Q: How can a small protein grip a surface that mixes tryptophans and cysteines with amides and charged groups, many of them on loops? It has to cover the nonpolar parts while giving buried polar groups new partners. The target here is a WSC domain-containing protein from Tremellales, and the binder has 63 residues.

Target: MKASTLFVAAISAVGMVSASPVAENESTHQLEARETRSSQGWYSYGCYMDCYNGMNRFLPHVAYWNNPANDPDTCIAACQDAGYTYAGLQWGVQCFCGNSLNGSPPTASTDCFERCTGSADHAGAHCGGACRNNIWSAFEKPGH

Starting binder: QKEEVEKILRERKPEYAKYGIQADFDKELDTYFVFQEDGKTKIFDDADDILEFVEDLIEEKKQ

The two are predicted to dock like this:
């Protein structure tokens, strides 16, 4: 009786098909992280206070006070070109730059829904609000 | 009164921006404010006071 080995080998060969990696979970996580990036590769931080707690301007450099072409990519480009790592859109028309948050606290995201003046269709583009910076950074937001 | 002042502020926003001014209502702090490009900030409890202040400020900047 010489047939037992072939049966085991056949099952083992079929079961040795390389299992497709379960990298799908890792890929999904990486894709979600990319959804928060500007065209320059900057990260969205969300809505932050300005004119608060004795600090008149948390992002100290004024890239522009009144730009009819303002949108996130335009403000980010201005800050990046000036050598800064943080950009803040405010009041629809304004862009401020800095190299840290300087202790600016986060606030409700709805405070930054002012339409961007540079958006022909302002759906989805947010340019801060009254004393509110919609902040982007070259660096991913730290874990706190 | 408050509703009317906030409408006027919204309507005048392009003019204010030209003079280095942000003048608006902060709904979380429940205050009116003027924020200037040079970094000066002033807070108002009375809605009528902000309009007078900004009108005077613009007139000063025109000189």
């Amino acid at each position: 009786m010489k047939a037992s080995t072939l049966f085991v080998a056949a099952i083992s060969a079929v079961g040795m098909v390389s299992a497709s990696p379960v990298a799908e979970n890792e890929s999904t996580h990486q894709l979600e992280a990319r959804e928060t990036r500007s065209s320059q590769g900057w990260y969205s931080y969300g809505c932050y206070m300005d004119c608060y707690n004795g600090m008149n301007r948390f992002l100290p450099h004024v890239a522009y006070w009144n730009n009819p072409a303002n949108d996130p990519d335009t403000c980010i480009a201005a800050c990046q070109d000036a050598g800064y790592t943080y950009a803040g859109l405010q009041w629809g028309v304004q862009c401020f730059c800095g190299n840290s948050l300087n202790g600016s606290p986060p606030t409700a995201s709805t405070d930054c829904f002012e339409r961007c003046t540079g958006s022909a269709d302002h759906a989805g583009a947010h340019c801060g609000g009254a004393c509110r910076n919609n902040i982007w950074s070259a660096f991913e937001k730290p874990g706190h | 009164q408050k509703e009317e002042v906030e409408k006027i502020l919204r309507e005048r926003k392009p003019e204010y921006a030209k003079y280095g001014i942000q003048a608006d209502f902060d709904k979380e702090l429940d205050t009116y404010f003027v924020f200037q490009e040079d970094g000066k900030t002033k807070i108002f409890d009375d809605a009528d006071d902000i309009l007078e202040f900004v009108e005077d400020l613009i007139e000063e900047k025109k000189q």

A: Every structure and outcome here is computed, and none has been tested in the laboratory. In the starting model, the binder's first helix lies against target W91 and N66, while its strands and loops reach R57, W65, C131 and their neighbors. Each step makes substitutions in the parent, the best binder so far, and is compared with it.

Q: What does I21→F/F33→M do, in the first and second strands?

A: It ranks far lower. In the parent, I21 only grazes target W65 and W91, and F33 rests on target A130 and C131. The variant has no reliable binding mode, so whether the added ring or the lost one matters is unclear.

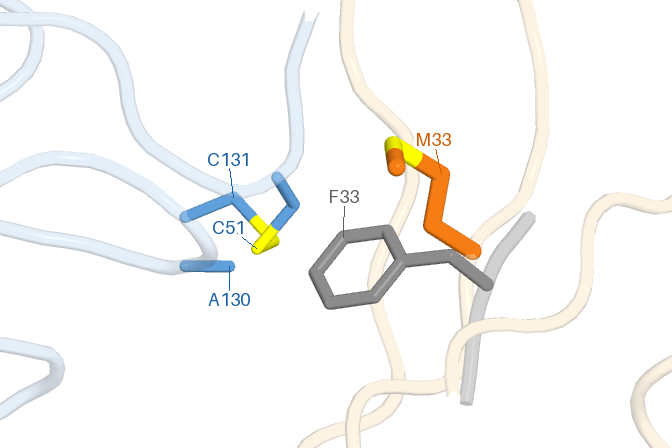
F33→M beside target C51, A130 and C131, with the old side chain gray, the new one orange and target residues blue. Dashes in these pictures mark polar contacts in a single prediction; only those that persist from model to model count as bonds in the text.

Q: And D24→L/F35→L, on the same two strands?

A: The calculation strongly disfavors it. L24 lies against target A130 and C131 but cannot make the aspartate's hydrogen bond to target W91. F35 spans target C51, N56, R57 and W65, whereas the smaller leucine reaches only C51. Binder Q22 also loses its bond to the target C131 backbone.

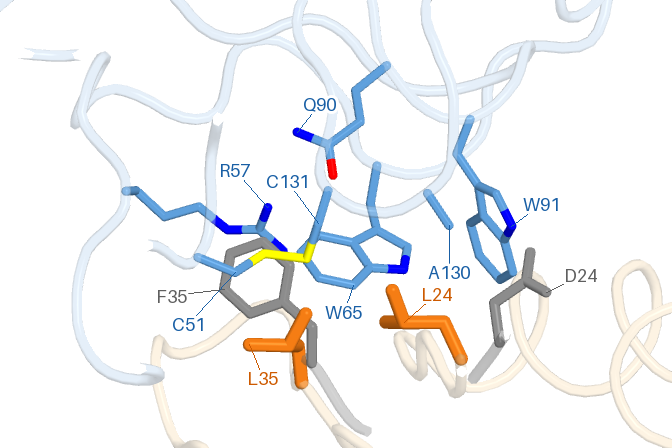
D24→L/F35→L with target C51, R57, W65, W91, A130 and C131.

Q: How does F33→N/E37→I fare?

A: It is far inferior by the score, and its placement is uncertain. Asparagine replaces a nonpolar contact with an amide. E37, in a loop, lies on target W65 and bonds to target R57 through the backbone, an arrangement that a beta-branched isoleucine might distort.

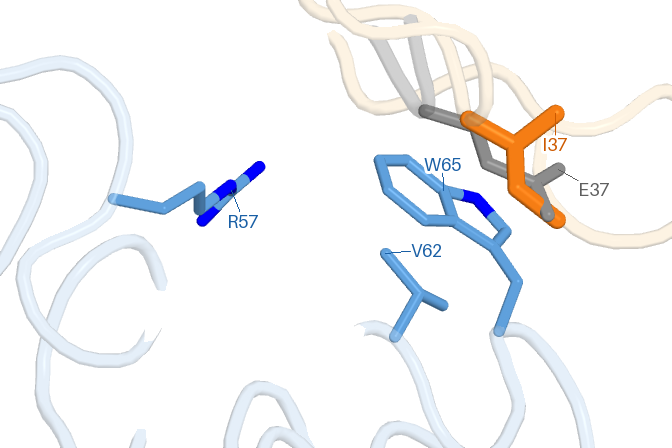
E37→I with target R57, V62 and W65.

Q: What about two loop substitutions, G20→R/E28→Q?

A: They are expected to reduce affinity greatly. Q28 keeps the hydrogen bond to target T107, touches target M49 and removes a negative charge near target D111, although binder K27 loses its salt bridge to D111. R20 leans on target W65. These contacts hardly explain so large a drop; the loop may need glycine's backbone freedom.

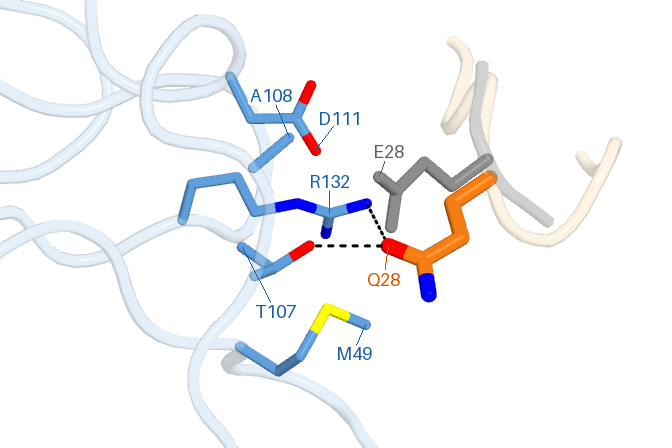
E28→Q with target M49, T107, D111 and R132.

Q: What follows from G20→A/Q22→N?

A: This ranks much lower, with no dependable docking. Q22, in the first strand, lies on target W91 and hydrogen-bonds to target Q90, Q94 and the C131 backbone. Asparagine, one carbon shorter, may not reach them, but the glycine is gone again too.

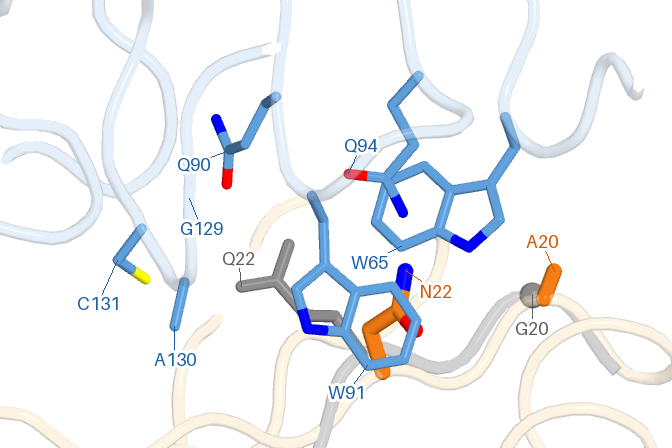
G20→A/Q22→N laid onto the parent's pose, with target W65, Q90, W91, Q94 and C131.

Q: Suppose the first strand takes D24→L/D26→E?

A: The pair is heavily disfavored by the calculation, which cannot place the binder with confidence. Leucine again removes the side chain that bonds to target W91. Glutamate keeps the charge with which D26 pairs with target R132, but its extra length could misalign that bridge.

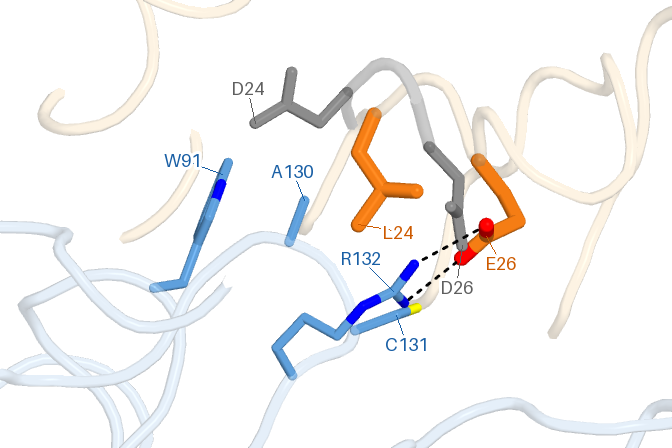
D24→L/D26→E with target W91, A130, C131 and R132.

Q: And D24→M/F35→V?

A: Predicted affinity falls sharply, and no convincing complex forms. The parent's polar contact with target W91 and its broad aromatic contact around target C51 are altered together, so neither can be singled out.

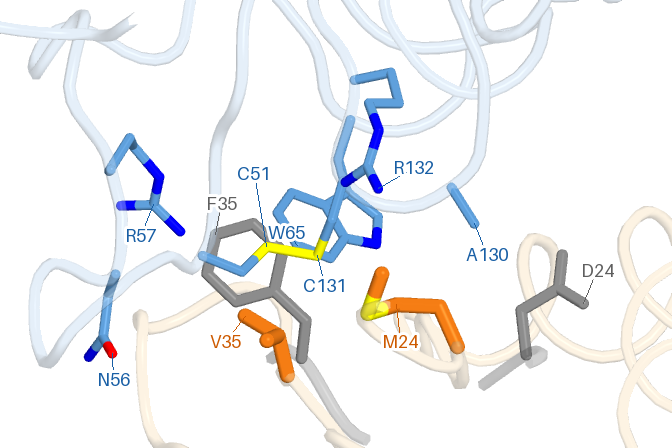
D24→M/F35→V with target C51, N56, R57, W65, A130 and C131.

Q: What happens with E28→A/E37→F, both in loops?

A: It ranks far below the parent, without a trustworthy pose. Alanine has no side-chain group to bond to target T107, and phenylalanine puts a bulky ring where glutamate meets target W65. Either could contribute.

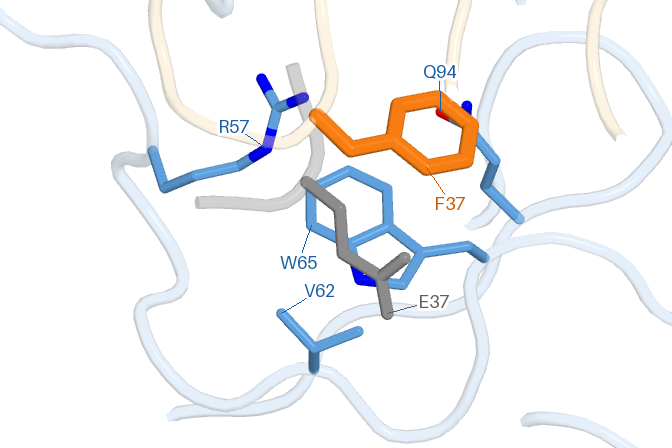
E37→F with target R57, V62, W65 and Q94.

Q: How about D24→E/E28→N?

A: By the score it is greatly inferior, and the binding mode is unresolved. Both positions stay polar, but one lengthens and the other shortens. Hydrogen bonds such as those to target W91 and T107 depend on distance, so reach may matter as much as polarity.

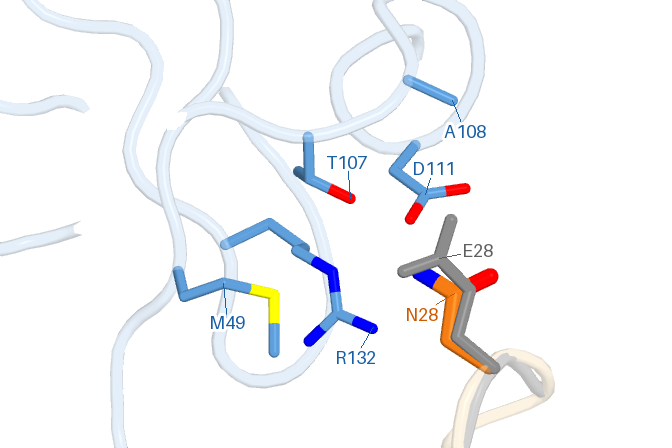
E28→N laid onto the parent's pose, with target M49, T107, D111 and R132.

Q: What do the aromatics in D24→F/T41→Y do?

A: They rank lower. F24 covers target A130 and C131 in place of bonding to W91. In the third strand, Y41 trades a hydrogen bond to target N56 for contact with target M55. Binder Q22 loses its bond to target C131 and gains one to R57. The added nonpolar contact apparently does not repay the lost bonds.

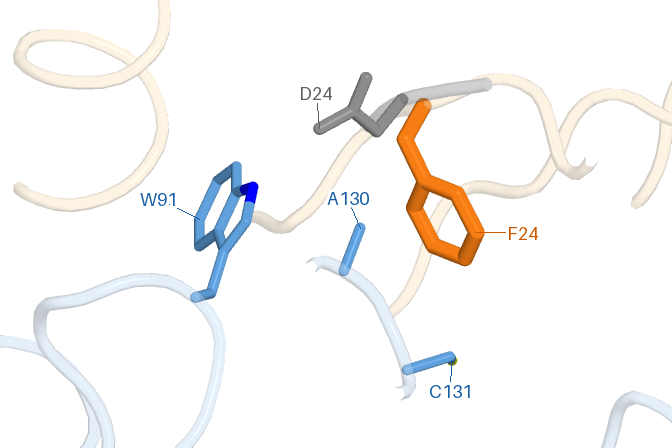
D24→F with target W91, A130 and C131.

Q: And Q22→M/F33→N?

A: It ranks about level, and the parent is kept. M22 gives up the glutamine's hydrogen bonds but nestles against target Q90, W91 and A130, while N33 makes no lasting contact. Methionine may compensate for the missing ring. Alternatively, N33 costs little, and E37→I caused the earlier drop.

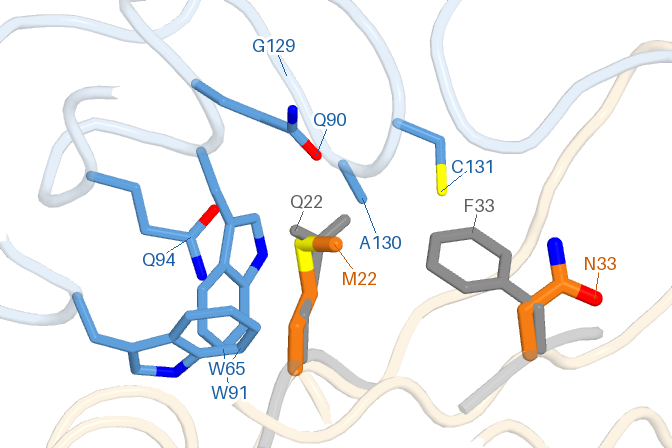
Q22→M/F33→N with target Q90, W91, Q94, A130 and C131.

Q: What comes of L29→K/F33→A?

A: A large reduction in affinity is expected. L29, in a loop, only brushes target Y52, whereas K29 hydrogen-bonds to target N53. A33 loses touch with the target and the binder shifts, breaking the links from binder Q22, D24 and D26 to target C131, W91 and R132. One new bond seems a poor exchange for those.

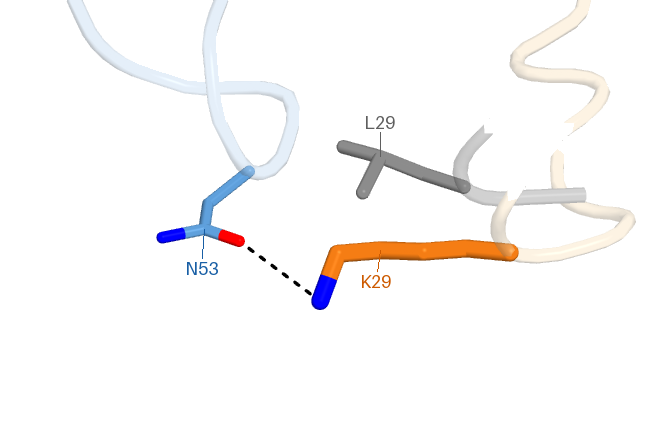
L29→K near target N53, with the old binder laid onto the new pose.

Q: What about K18→E/D45→S, in the first helix and a loop?

A: The calculation favors it, and it becomes the parent. The contacts do not say why. Binder residue 18 just skims target N66 in either form, residue 45 has no stable target contact, and the bridge from binder K27 to target D111 disappears. An effect on the binder's own fold or charge distribution is possible.

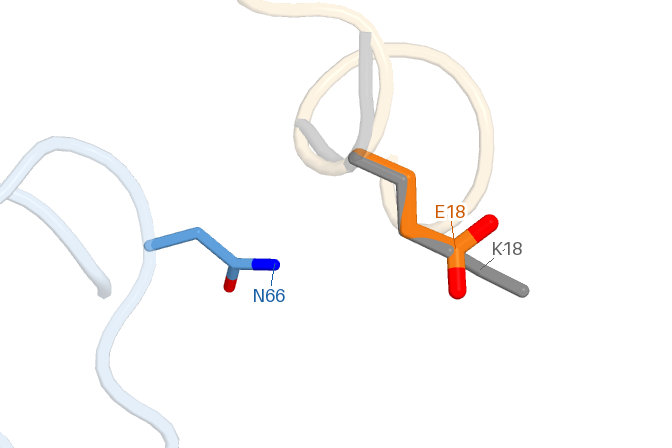
K18→E beside target N66.

Q: How does K27→R/F33→W compare?

A: It ranks well below the new parent, by a large margin. R27 has no persistent target contact, and W33 meets the same target A130 and C131 as phenylalanine. Two contacts present in this parent vanish: binder E28 with target R132, and binder L29 with target Y52. The larger ring may displace that loop.

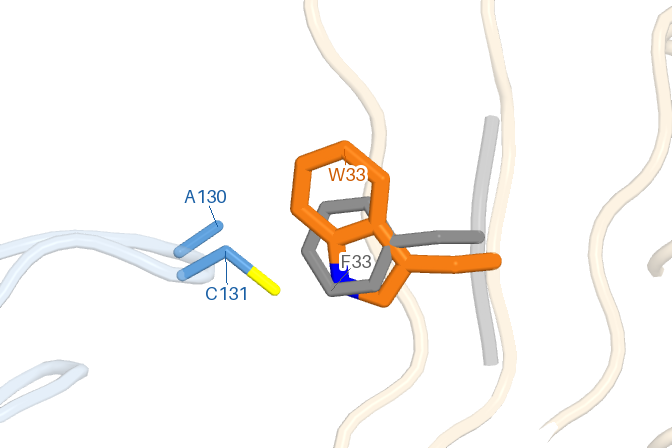
F33→W with target A130 and C131.

Q: And Q36→M/E37→Y, where the second strand ends?

A: It is inferior by the score. Both residues keep their backbone hydrogen bonds to target R57, and Y37 adds target V62 to its contact with W65. Nothing lost at the interface accounts for the result.

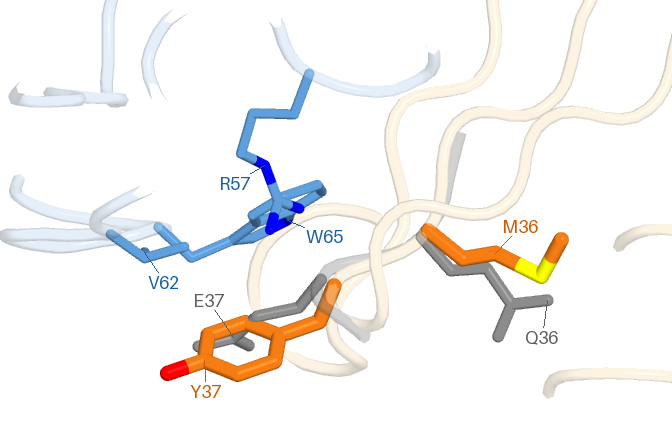
Q36→M/E37→Y with target R57, V62 and W65.

Q: What does A17→M/E37→Q give?

A: It is strongly disfavored by the calculation. In the first helix, A17 touches only target N66, while methionine also reaches W91 and V93. Q37 keeps the glutamate's contacts. The contacts offer no explanation, though every replacement of E37 so far removes its charge and accompanies a loss.

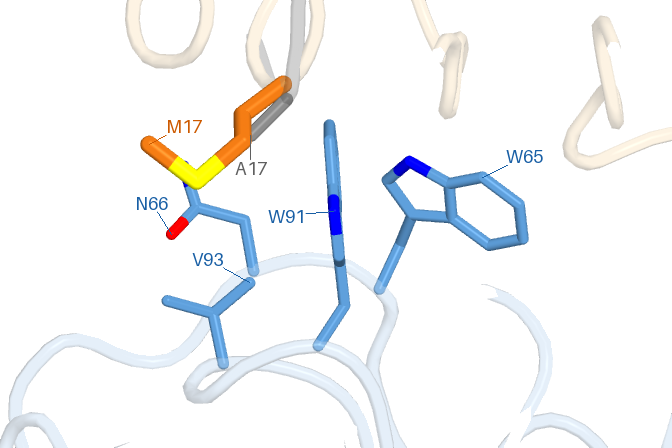
A17→M with target W65, N66, W91 and V93.

Q: And E6→I/A17→L, both in that helix?

A: This is expected to enhance affinity and is carried forward. L17 fits against target N66, W91 and V93, plausibly shielding the nonpolar faces of the latter two, while I6 has no regular target contact. The gain comes even though binder D24 loses its bond to target W91. Methionine reaches the same residues, so the difference may lie in leucine's shape or in the accompanying substitutions.

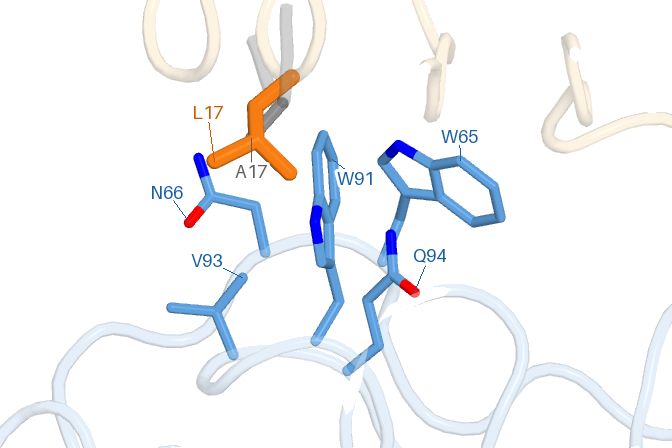
A17→L with target W65, N66, W91, V93 and Q94.

Q: What does E28→K/F35→V do?

A: It ranks higher and becomes the parent. E28 sits near the like-charged target D111; lysine removes that repulsion, lies along target M49 and hydrogen-bonds to target T107. V35 keeps only target C51 of the ring's contacts. The charge reversal is a plausible source of the gain, but it is not isolated, and Q28 makes similar contacts in a losing pair. Valine's earlier setback evidently depends on context, perhaps on D24→M.

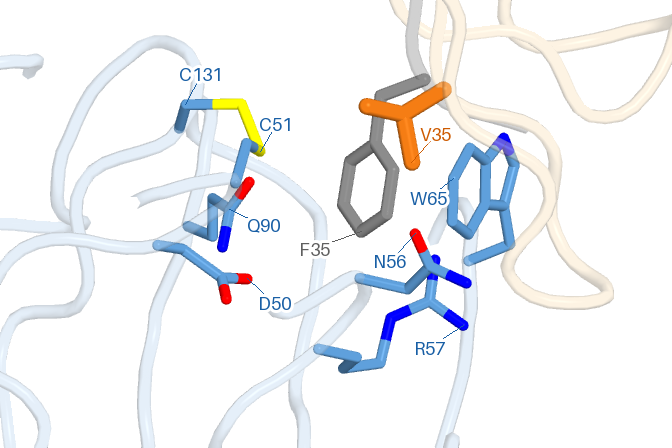
F35→V with target C51, N56, R57, W65 and C131.

Q: Which design is best overall?

A: The one carrying E6→I/A17→L/K18→E/E28→K/F35→V/D45→S. It ranks far above the start, and its interface is predicted with confidence.

Final binder: QKEEVIKILRERKPEYLEYGIQADFDKKLDTYFVVQEDGKTKIFSDADDILEFVEDLIEEKKQ

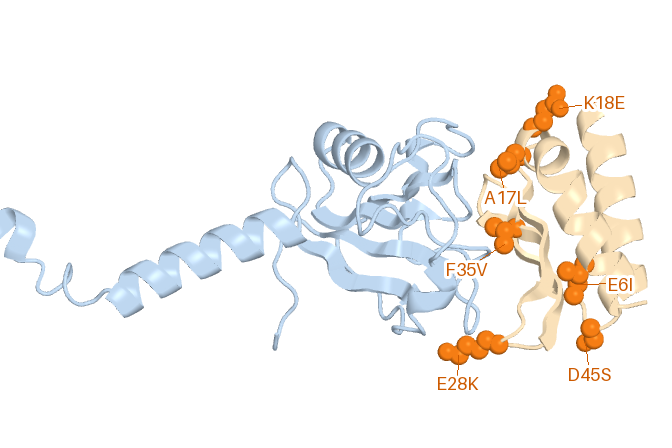
The final complex, with the target pale blue, the binder pale orange and the side chains that differ from the start as orange spheres.

Q: What does this target want from a binder?

A: The predictions favor nonpolar contacts framed by well-placed polar groups. Around target W91, that means leucine at binder position 17, K13 pairing with target E114, and Q22 bonding to target Q90, Q94 and C131, although methionine there ties in one pairing. They favor phenylalanine at binder 33 over target A130 and C131, leucine at 29 against target M49 and Y52, and lysine at 28 near the acidic target D111. Valine at 35 suffices against target C51. Binder D26 supplies a negative charge for target R132, while the backbone at 36, 37 and 39, together with T41, holds target R57 and N56.

The calculations argue against replacing binder G20, D24 or E37, since every variant that does so ranks lower, and against adding bulk merely to gain contacts. Because the substitutions all come in pairs, these preferences describe combinations more firmly than single residues.